# Fitting a nanobody to a helical face of a Flavobacteriaceae toxin

How does a binder grip a helical surface where methionine and aromatic rings lie beside aspartate, serine and asparagine? It must cover the greasy atoms while leaving the polar ones with hydrogen-bond partners. Our target is a Flavobacteriaceae toxin, possibly one domain of it, and our binder is a nanobody.

Target: MGNYKLSSRATVDISDIYMYGINKFGVKLSKSYVLELHQNLNLLIKHKELWRPAFYIKNGLFKYSYKSHIIFFVEDEHFVFISRILHKTMDFRSHL

Starting nanobody: EVQLAESGGGLVEPGGSLRLSCAASGRTLGGLPMGWGRQAPGKQRELVATILGTGRLLYVDSVKGRFTISRDNAKNTVYLQMNSLKPEDTAVYYCNAYRVTVTDFKADSWGQGTQVTVSS

A model of the two together, with the target as the first chain:
Amino acid sequence: MGNYKLSSRATVDISDIYMYGINKFGVKLSKSYVLELHQNLNLLIKHKELWRPAFYIKNGLFKYSYKSHIIFFVEDEHFVFISRILHKTMDFRSHL
Amino acid sequence: EVQLAESGGGLVEPGGSLRLSCAASGRTLGGLPMGWGRQAPGKQRELVATILGTGRLLYVDSVKGRFTISRDNAKNTVYLQMNSLKPEDTAVYYCNAYRVTVTDFKADSWGQGTQVTVSS
């Protein structure tokens, strides 16, 4: 049984995504997008074939793309630790 | 739990200014995004200003250039400076903090609100 945990910074990331979405698209669409992210995090932990290495940024770092965002994570002994959820247009090195 | 207390509302003439404060107590907000919403009688609540965890400021068009959101993390307080107030700004103003997790999708820390009335 796989689990994931959000880092404190990833919690801020997803909360910012929600608030940005409310401002630009409204509450309904923003909630839907955040729920889809949650669903994809659950999919991610069950399907390692979806993982892509991001070792050029940090040793042991993996990434997974969903729509406009890239999920960065590391594997721990008991869970997947979600480090950041960043917009694909961001400079990842300055945020990782 | 986070408790939010809005203050600074009142009666003001058109063109006047008010500064709203939102003091957070209990759990620290830790850089989470925070915002101000308002609800006029018979209307739906609308979010008018937001300060993101990144520091980015977002406003709805109707208040751009007139309202400024800011945050003092040391005091655990968020402010809304409202200038050039208009009668259509009359509403109860609520501050909120948003914490979204994979298991608890709630933007549910709203205060009791503070009344702003702009009348000639």

Nothing here was tested at the bench: all structures and effects on binding are model predictions. Numbering is sequential along each chain, not by an antibody scheme. Each variant makes swaps in the parent, the best nanobody so far.

## 1. T54S + Y98L + R99Q

What happens when CDR2 loses a methyl group while CDR3 loses a ring and a charge?

Result: The variant ranks far lower, with no reliable placement. The parent's Thr54 backbone hydrogen-bonds to target Asp16, while Tyr98 and Arg99 lie against target Met19 and Thr11. Any of the swaps could be responsible.

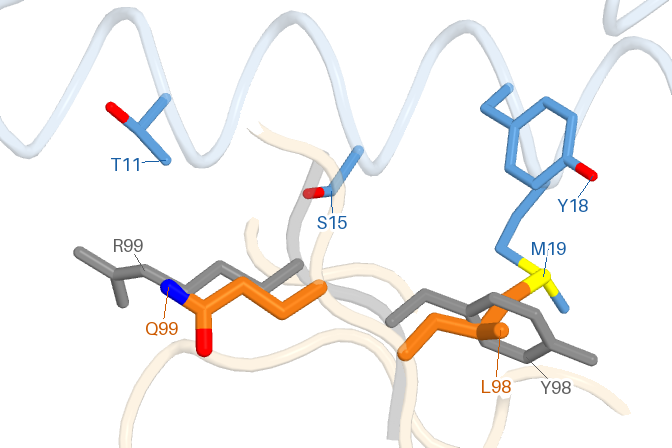
Y98L + R99Q near target Thr11, Ser15, Tyr18 and Met19, with old side chains gray, new ones orange and target residues blue. Only one of the repeated predictions is pictured each time, with dashes for its possible hydrogen bonds; the text goes by what most predictions agree on, which may be fewer bonds.

## 2. L58Q + Y59T + V102N

Can small or polar side chains serve at these CDR2 and CDR3 positions?

Result: Binding is predicted to weaken sharply, and the pose becomes uncertain. Leu58 had covered target Tyr20 and Asn23, Tyr59 grazed that asparagine, and Val102 met target Tyr4 and His38. Amides may be costly to bury there.

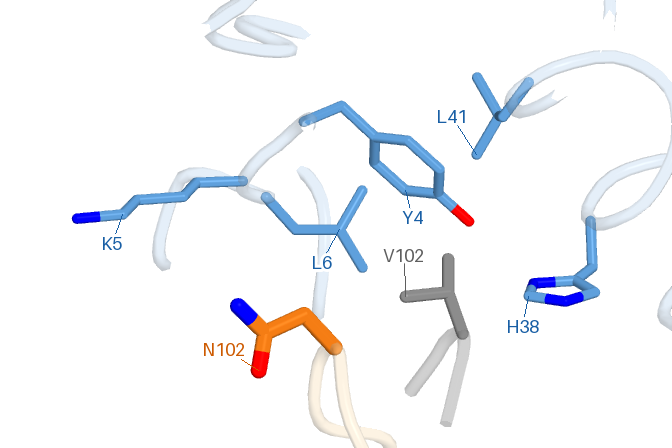
V102N, overlaid on the parent's pose, near target Tyr4, Leu6 and His38.

## 3. Y98K + R99H

What if CDR3's positive charge moves back one position?

Result: It ranks lower. Lys98 adds target Tyr18 to the Met19 contact, and His99 still meets target Thr11. The contacts do not explain the drop, though partly burying lysine's charge could.

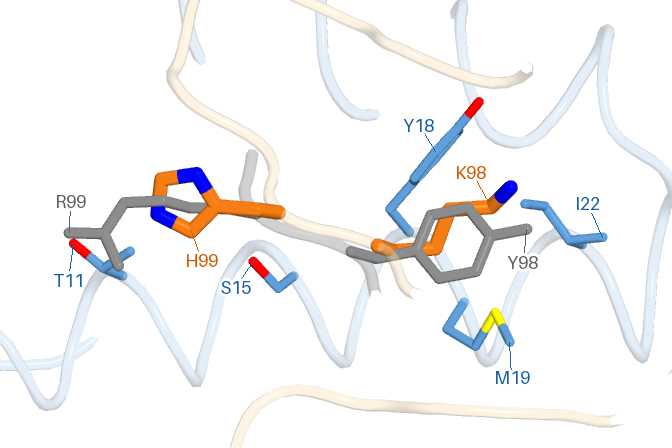
Y98K + R99H near target Thr11, Tyr18 and Met19.

## 4. P33I + R56I

How do isoleucines fare in CDR1 and CDR2?

Result: The ranking falls steeply, and no dependable complex emerges. Pro33 had nestled against target Ser15, Asp16 and Met19, and Arg56 against target Tyr20. Proline's compact ring or arginine's reach may be missed.

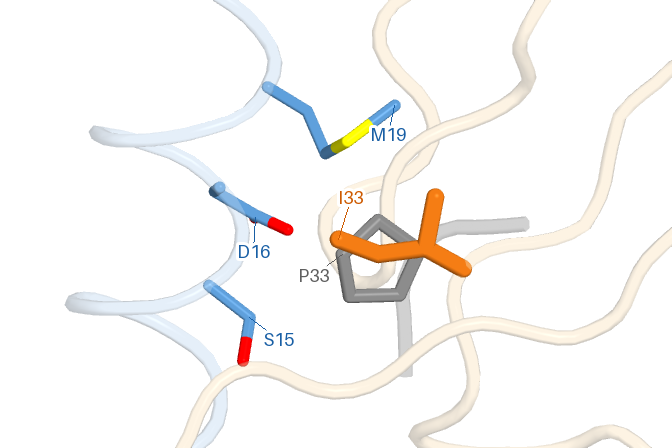
P33I near target Ser15, Asp16 and Met19.

## 5. R99Q

Does this CDR3 swap matter on its own?

Result: It is predicted to weaken binding greatly, leaving the pose unresolved. This alone could account for variant 1. Arg99's modest contact with target Thr11 hardly explains it; perhaps arginine supports the loop's shape.

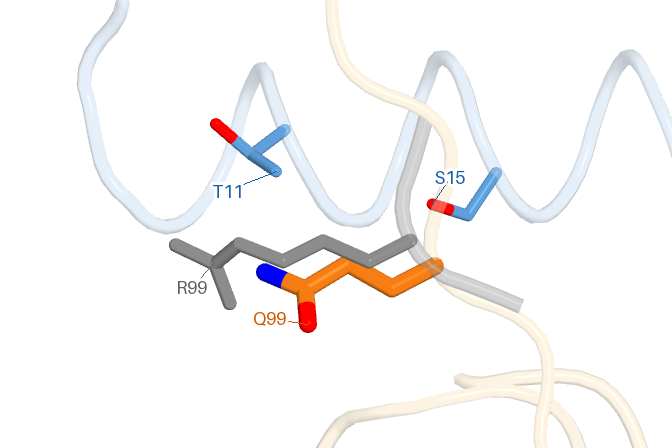
R99Q near target Thr11 and Ser15.

## 6. Y59A

What does trimming a CDR2 tyrosine to alanine do?

Result: The variant ranks lower. Tyr59 only brushed target Asn23, and alanine makes no lasting contact. With so little interface lost, the ring may matter for the nanobody's own structure.

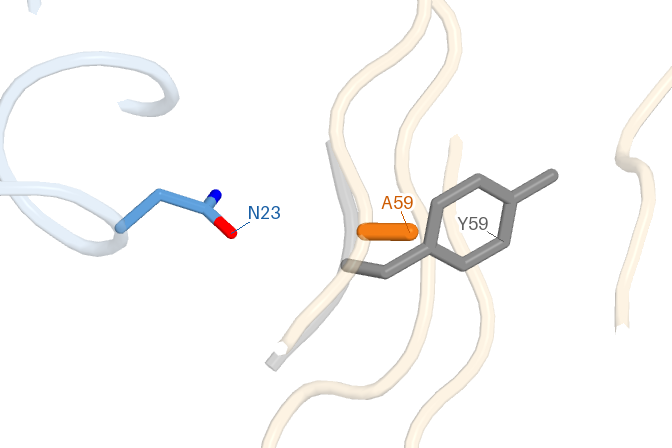
Y59A near target Asn23.

## 7. Y98I

How does a branched hydrocarbon compare with the ring in CDR3?

Result: Y98I is predicted to strengthen binding and becomes the parent. Ile98 contacts target Tyr18 as well as Met19. In CDR2, Thr50 gains a hydrogen bond to target Asn23, and Leu52 reaches target Met19 and Tyr20. A compact, uncharged side chain plausibly lets the surfaces settle closer.

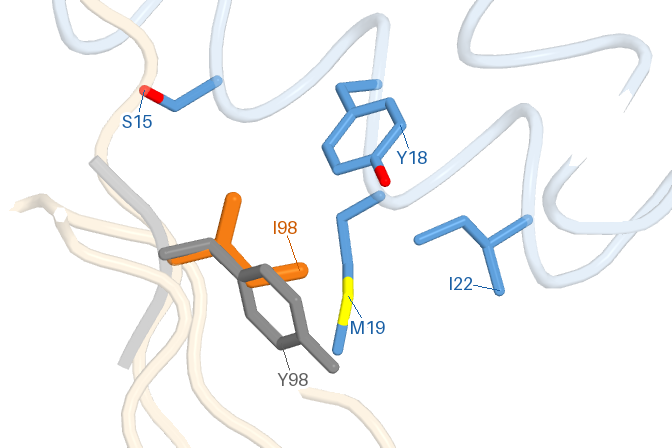
Y98I near target Ser15, Tyr18, Met19 and Ile22.

## 8. L58I + I98Y + A107P

What if tyrosine returns alongside a CDR2 isoleucine and a CDR3 proline?

Result: This ranks lower. Ile58 keeps leucine's partners, and position 107 stays off the target. Tyr98 gives up target Tyr18, and Leu52 loses target Met19. That partly reverses variant 7, making the tyrosine the likeliest cause.

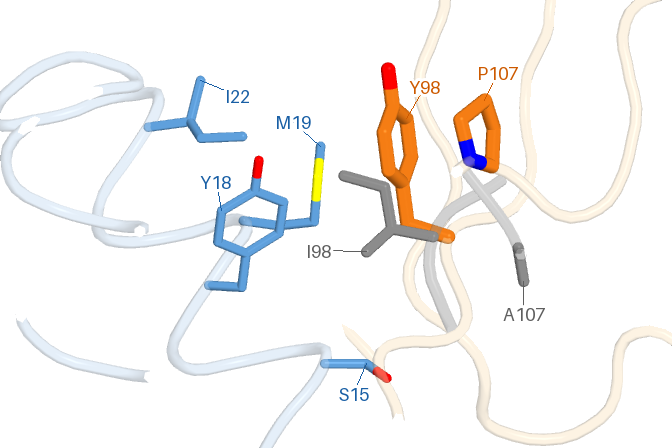
I98Y + A107P near target Tyr18 and Met19.

## 9. L58I + F105W

And the same CDR2 swap with a larger CDR3 ring?

Result: The pair ranks higher and is carried forward. Ile58 still covers target Tyr20 and Asn23. Trp105 retains target Lys31 and Leu35 but loses phenylalanine's contacts with target Tyr18 and Val34. The contacts offer no clear reason for the gain.

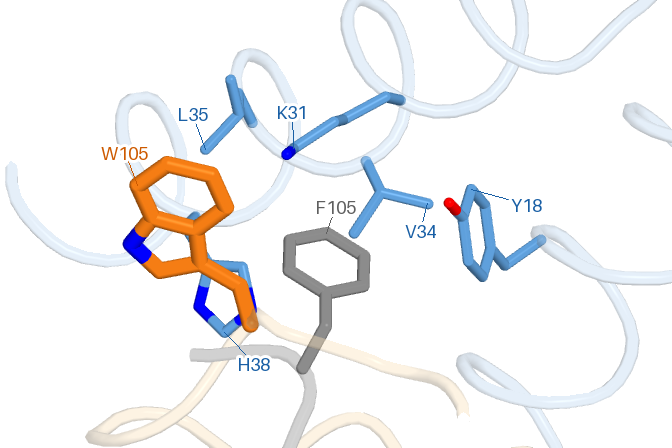
F105W near target Tyr18, Lys31, Val34 and Leu35.

## 10. I98L + V100T

Are near look-alikes interchangeable in CDR3?

Result: Predicted binding weakens markedly, with no trustworthy pose. Ile98 and Val100 had both pressed against target Ser15 and Tyr18. Leucine shifts a branch point and threonine puts a hydroxyl in place of a methyl; either might spoil the fit.

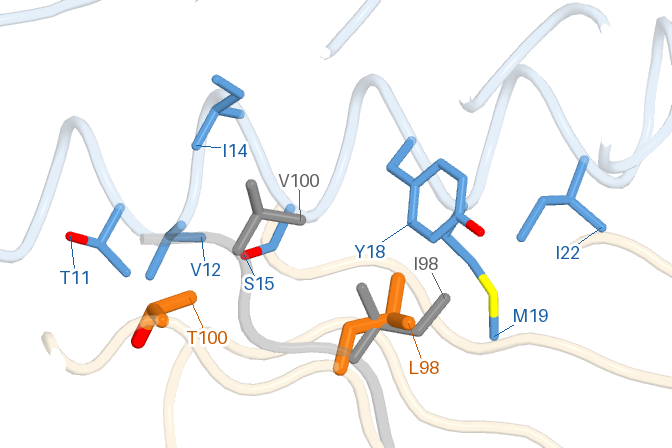
I98L + V100T, overlaid on the parent's pose, near target Ile14, Ser15, Tyr18 and Met19.

## 11. T54S + R99Y + K106L

What follows from a CDR2 serine and two fewer positive charges in CDR3?

Result: The variant ranks far lower. Ser54 keeps the backbone bond to target Asp16, and Leu106 newly reaches target Tyr18 and Val34. However, Tyr99 only skims target Ser15, and Val100 leaves target Ser15 and Tyr18. Given variant 5, losing Arg99 is the main suspect.

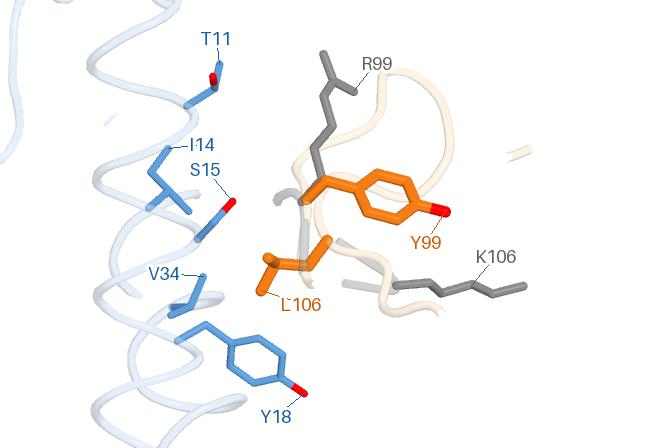
R99Y + K106L near target Ser15, Tyr18 and Val34.

## 12. D104S + W105F

What if phenylalanine returns to CDR3 with serine beside it?

Result: The ranking is essentially unchanged, and the parent stays. Phe105 recovers target Tyr18 and Val34, while neither residue at 104 holds a contact. Either ring seems acceptable here, although the serine could mask a difference.

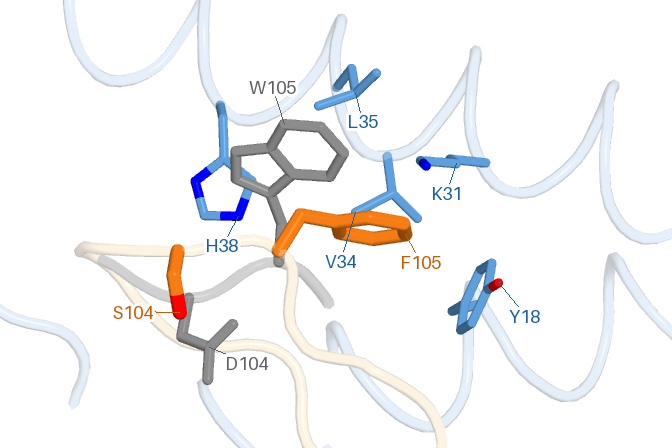
D104S + W105F near target Tyr18, Lys31, Val34 and Leu35.

## 13. T50M + L52M

How do two methionines fare in CDR2?

Result: They are predicted to weaken binding severely, and the model finds no convincing placement. Thr50 and Leu52 had both touched target Met19. Longer chains may crowd it, and methionine lacks threonine's hydroxyl for bonding to target Asn23.

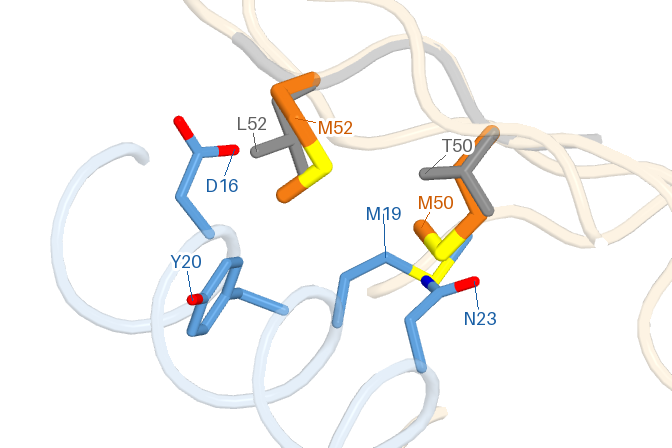
T50M + L52M, overlaid on the parent's pose, near target Asp16, Met19, Tyr20 and Asn23.

## 14. G53R

What does arginine do in place of a CDR2 glycine?

Result: It ranks far lower, without a settled pose. Gly53's backbone had hydrogen-bonded to target Asp16. A positive charge near aspartate sounds attractive, but this turn probably needs glycine's small size or backbone freedom.

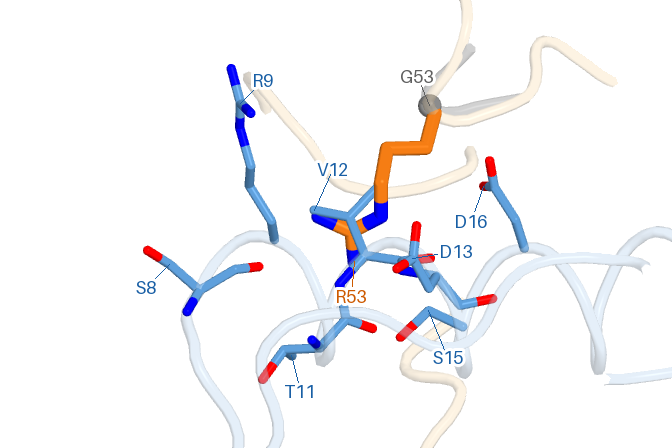
G53R, overlaid on the parent's pose, near target Val12, Asp13 and Asp16.

## 15. P33A + I58V + V100A

What happens when a side chain shrinks in each CDR?

Result: Predicted binding drops steeply, and the placement is doubtful. The three original residues together covered the target helix from Ile14 to Asn23. Trimming them may leave gaps, though their shares cannot be separated.

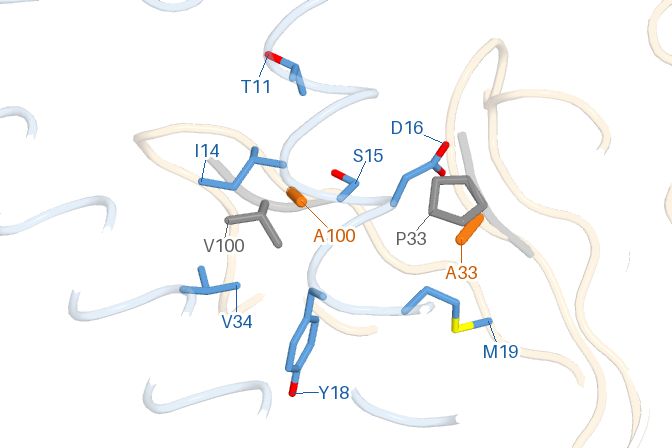
P33A + V100A, overlaid on the parent's pose, near target Ile14, Ser15, Asp16, Tyr18 and Met19.

## 16. I98Y + V102Q

How does tyrosine fare with a glutamine further along CDR3?

Result: This variant ranks far lower. Gln102 hydrogen-bonds to the backbone of target Tyr4 and Leu6, and Tyr98's backbone bonds to target Ser15. Yet valine's contact with target His38 goes, and Leu52 leaves target Met19 and Tyr20. The new bonds apparently cannot repay the lost packing.

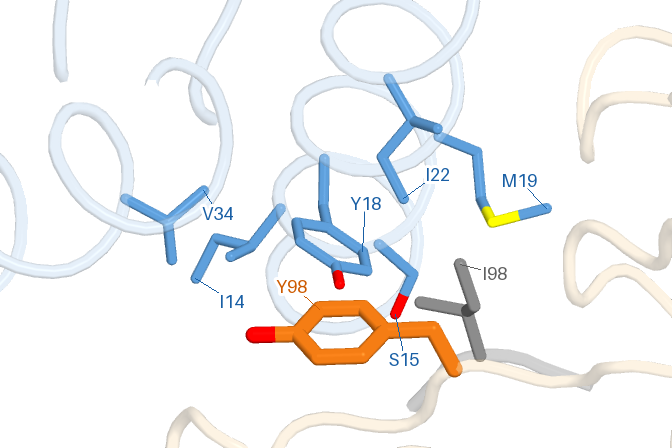
I98Y near target Ser15, Tyr18 and Met19.

## 17. T54S + K106L + D108L

What if two charged CDR3 residues become leucines, alongside the CDR2 serine?

Result: The combination is predicted to strengthen binding and becomes the parent. Lys106 and Asp108 had no stable contacts. Leu106 now lies against target Ile14, Ser15, Tyr18 and Val34, its backbone bonding to target Lys31, and Leu108 covers target Met19 and Ile22. Ser54 adds a side-chain bond to target Asp16.

Burying more hydrophobic surface plausibly helps, even though Val100 loses its bond to target Ser15. Unlike variant 11, this one keeps Arg99 and adds Leu108, so no single swap earns the credit.

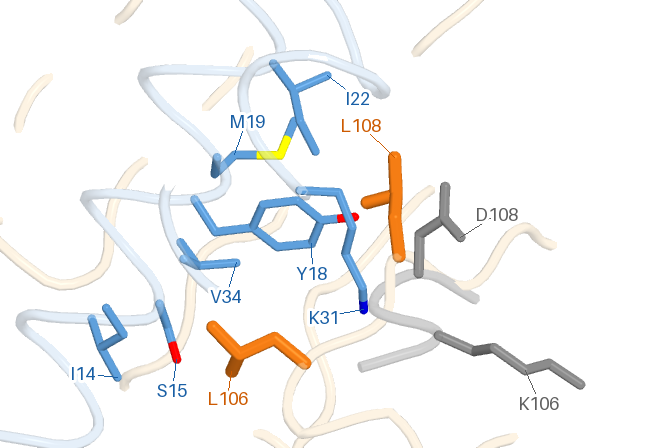
K106L + D108L, with the old binder overlaid on the new pose, near target Ile14, Tyr18, Met19, Ile22 and Val34.

## 18. S54N + I58V

What do an amide and a shorter branch do in CDR2?

Result: The variant ranks lower. Asn54 keeps only the backbone bond to target Asp16, while Val58 retains isoleucine's partners. Asp104 and Leu106 also lose their backbone bonds to target Lys31. These lost bonds may explain the decline.

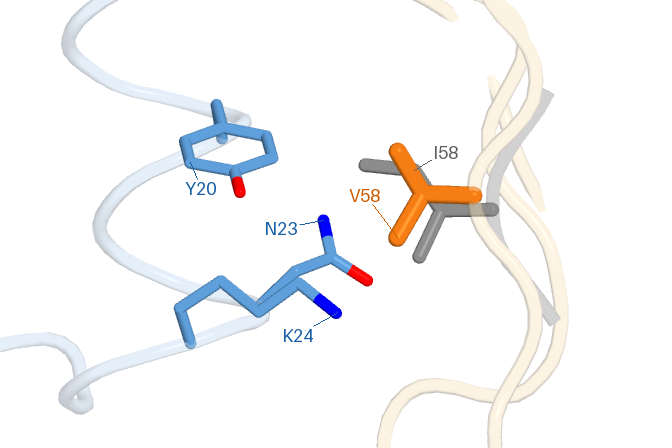
I58V near target Tyr20, Asn23 and Lys24.

## What this target wants

Variant 17 is the best overall, carrying T54S + L58I + Y98I + F105W + K106L + D108L. It ranks far above the start, with a confidently modelled interface.

Final nanobody: EVQLAESGGGLVEPGGSLRLSCAASGRTLGGLPMGWGRQAPGKQRELVATILGSGRLIYVDSVKGRFTISRDNAKNTVYLQMNSLKPEDTAVYYCNAIRVTVTDWLALSWGQGTQVTVSS

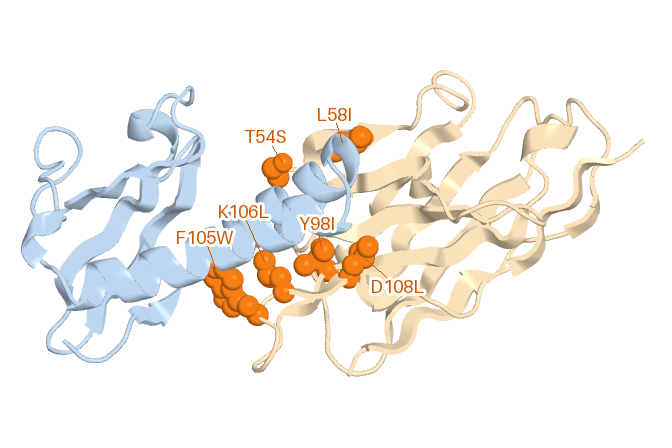
The final complex, with the target pale blue, the binder pale orange and side chains that differ from the start as orange spheres.

The predictions favor compact, largely nonpolar side chains around target Met19, supplied by the binder's Pro33, Leu47, Thr50, Leu52, Ile98 and Leu108. Leu106 extends that cover to target Tyr18 and Val34, an aromatic ring at 105 reaches target His38 and Leu41, and Ile58 rests on target Tyr20.

At the polar spots, they favor Gly53 and a small hydroxyl side chain at 54 facing target Asp16, and Thr50 bonding to target Asn23. Arg99 and Tyr59 are worth keeping despite their slight contacts.

The predictions argue against bulk at binder position 53 and tyrosine at 98. More tentatively, since these swaps came in groups, they disfavor replacing Pro33, lengthening 50 and 52, or putting polar groups at 58, 100 and 102.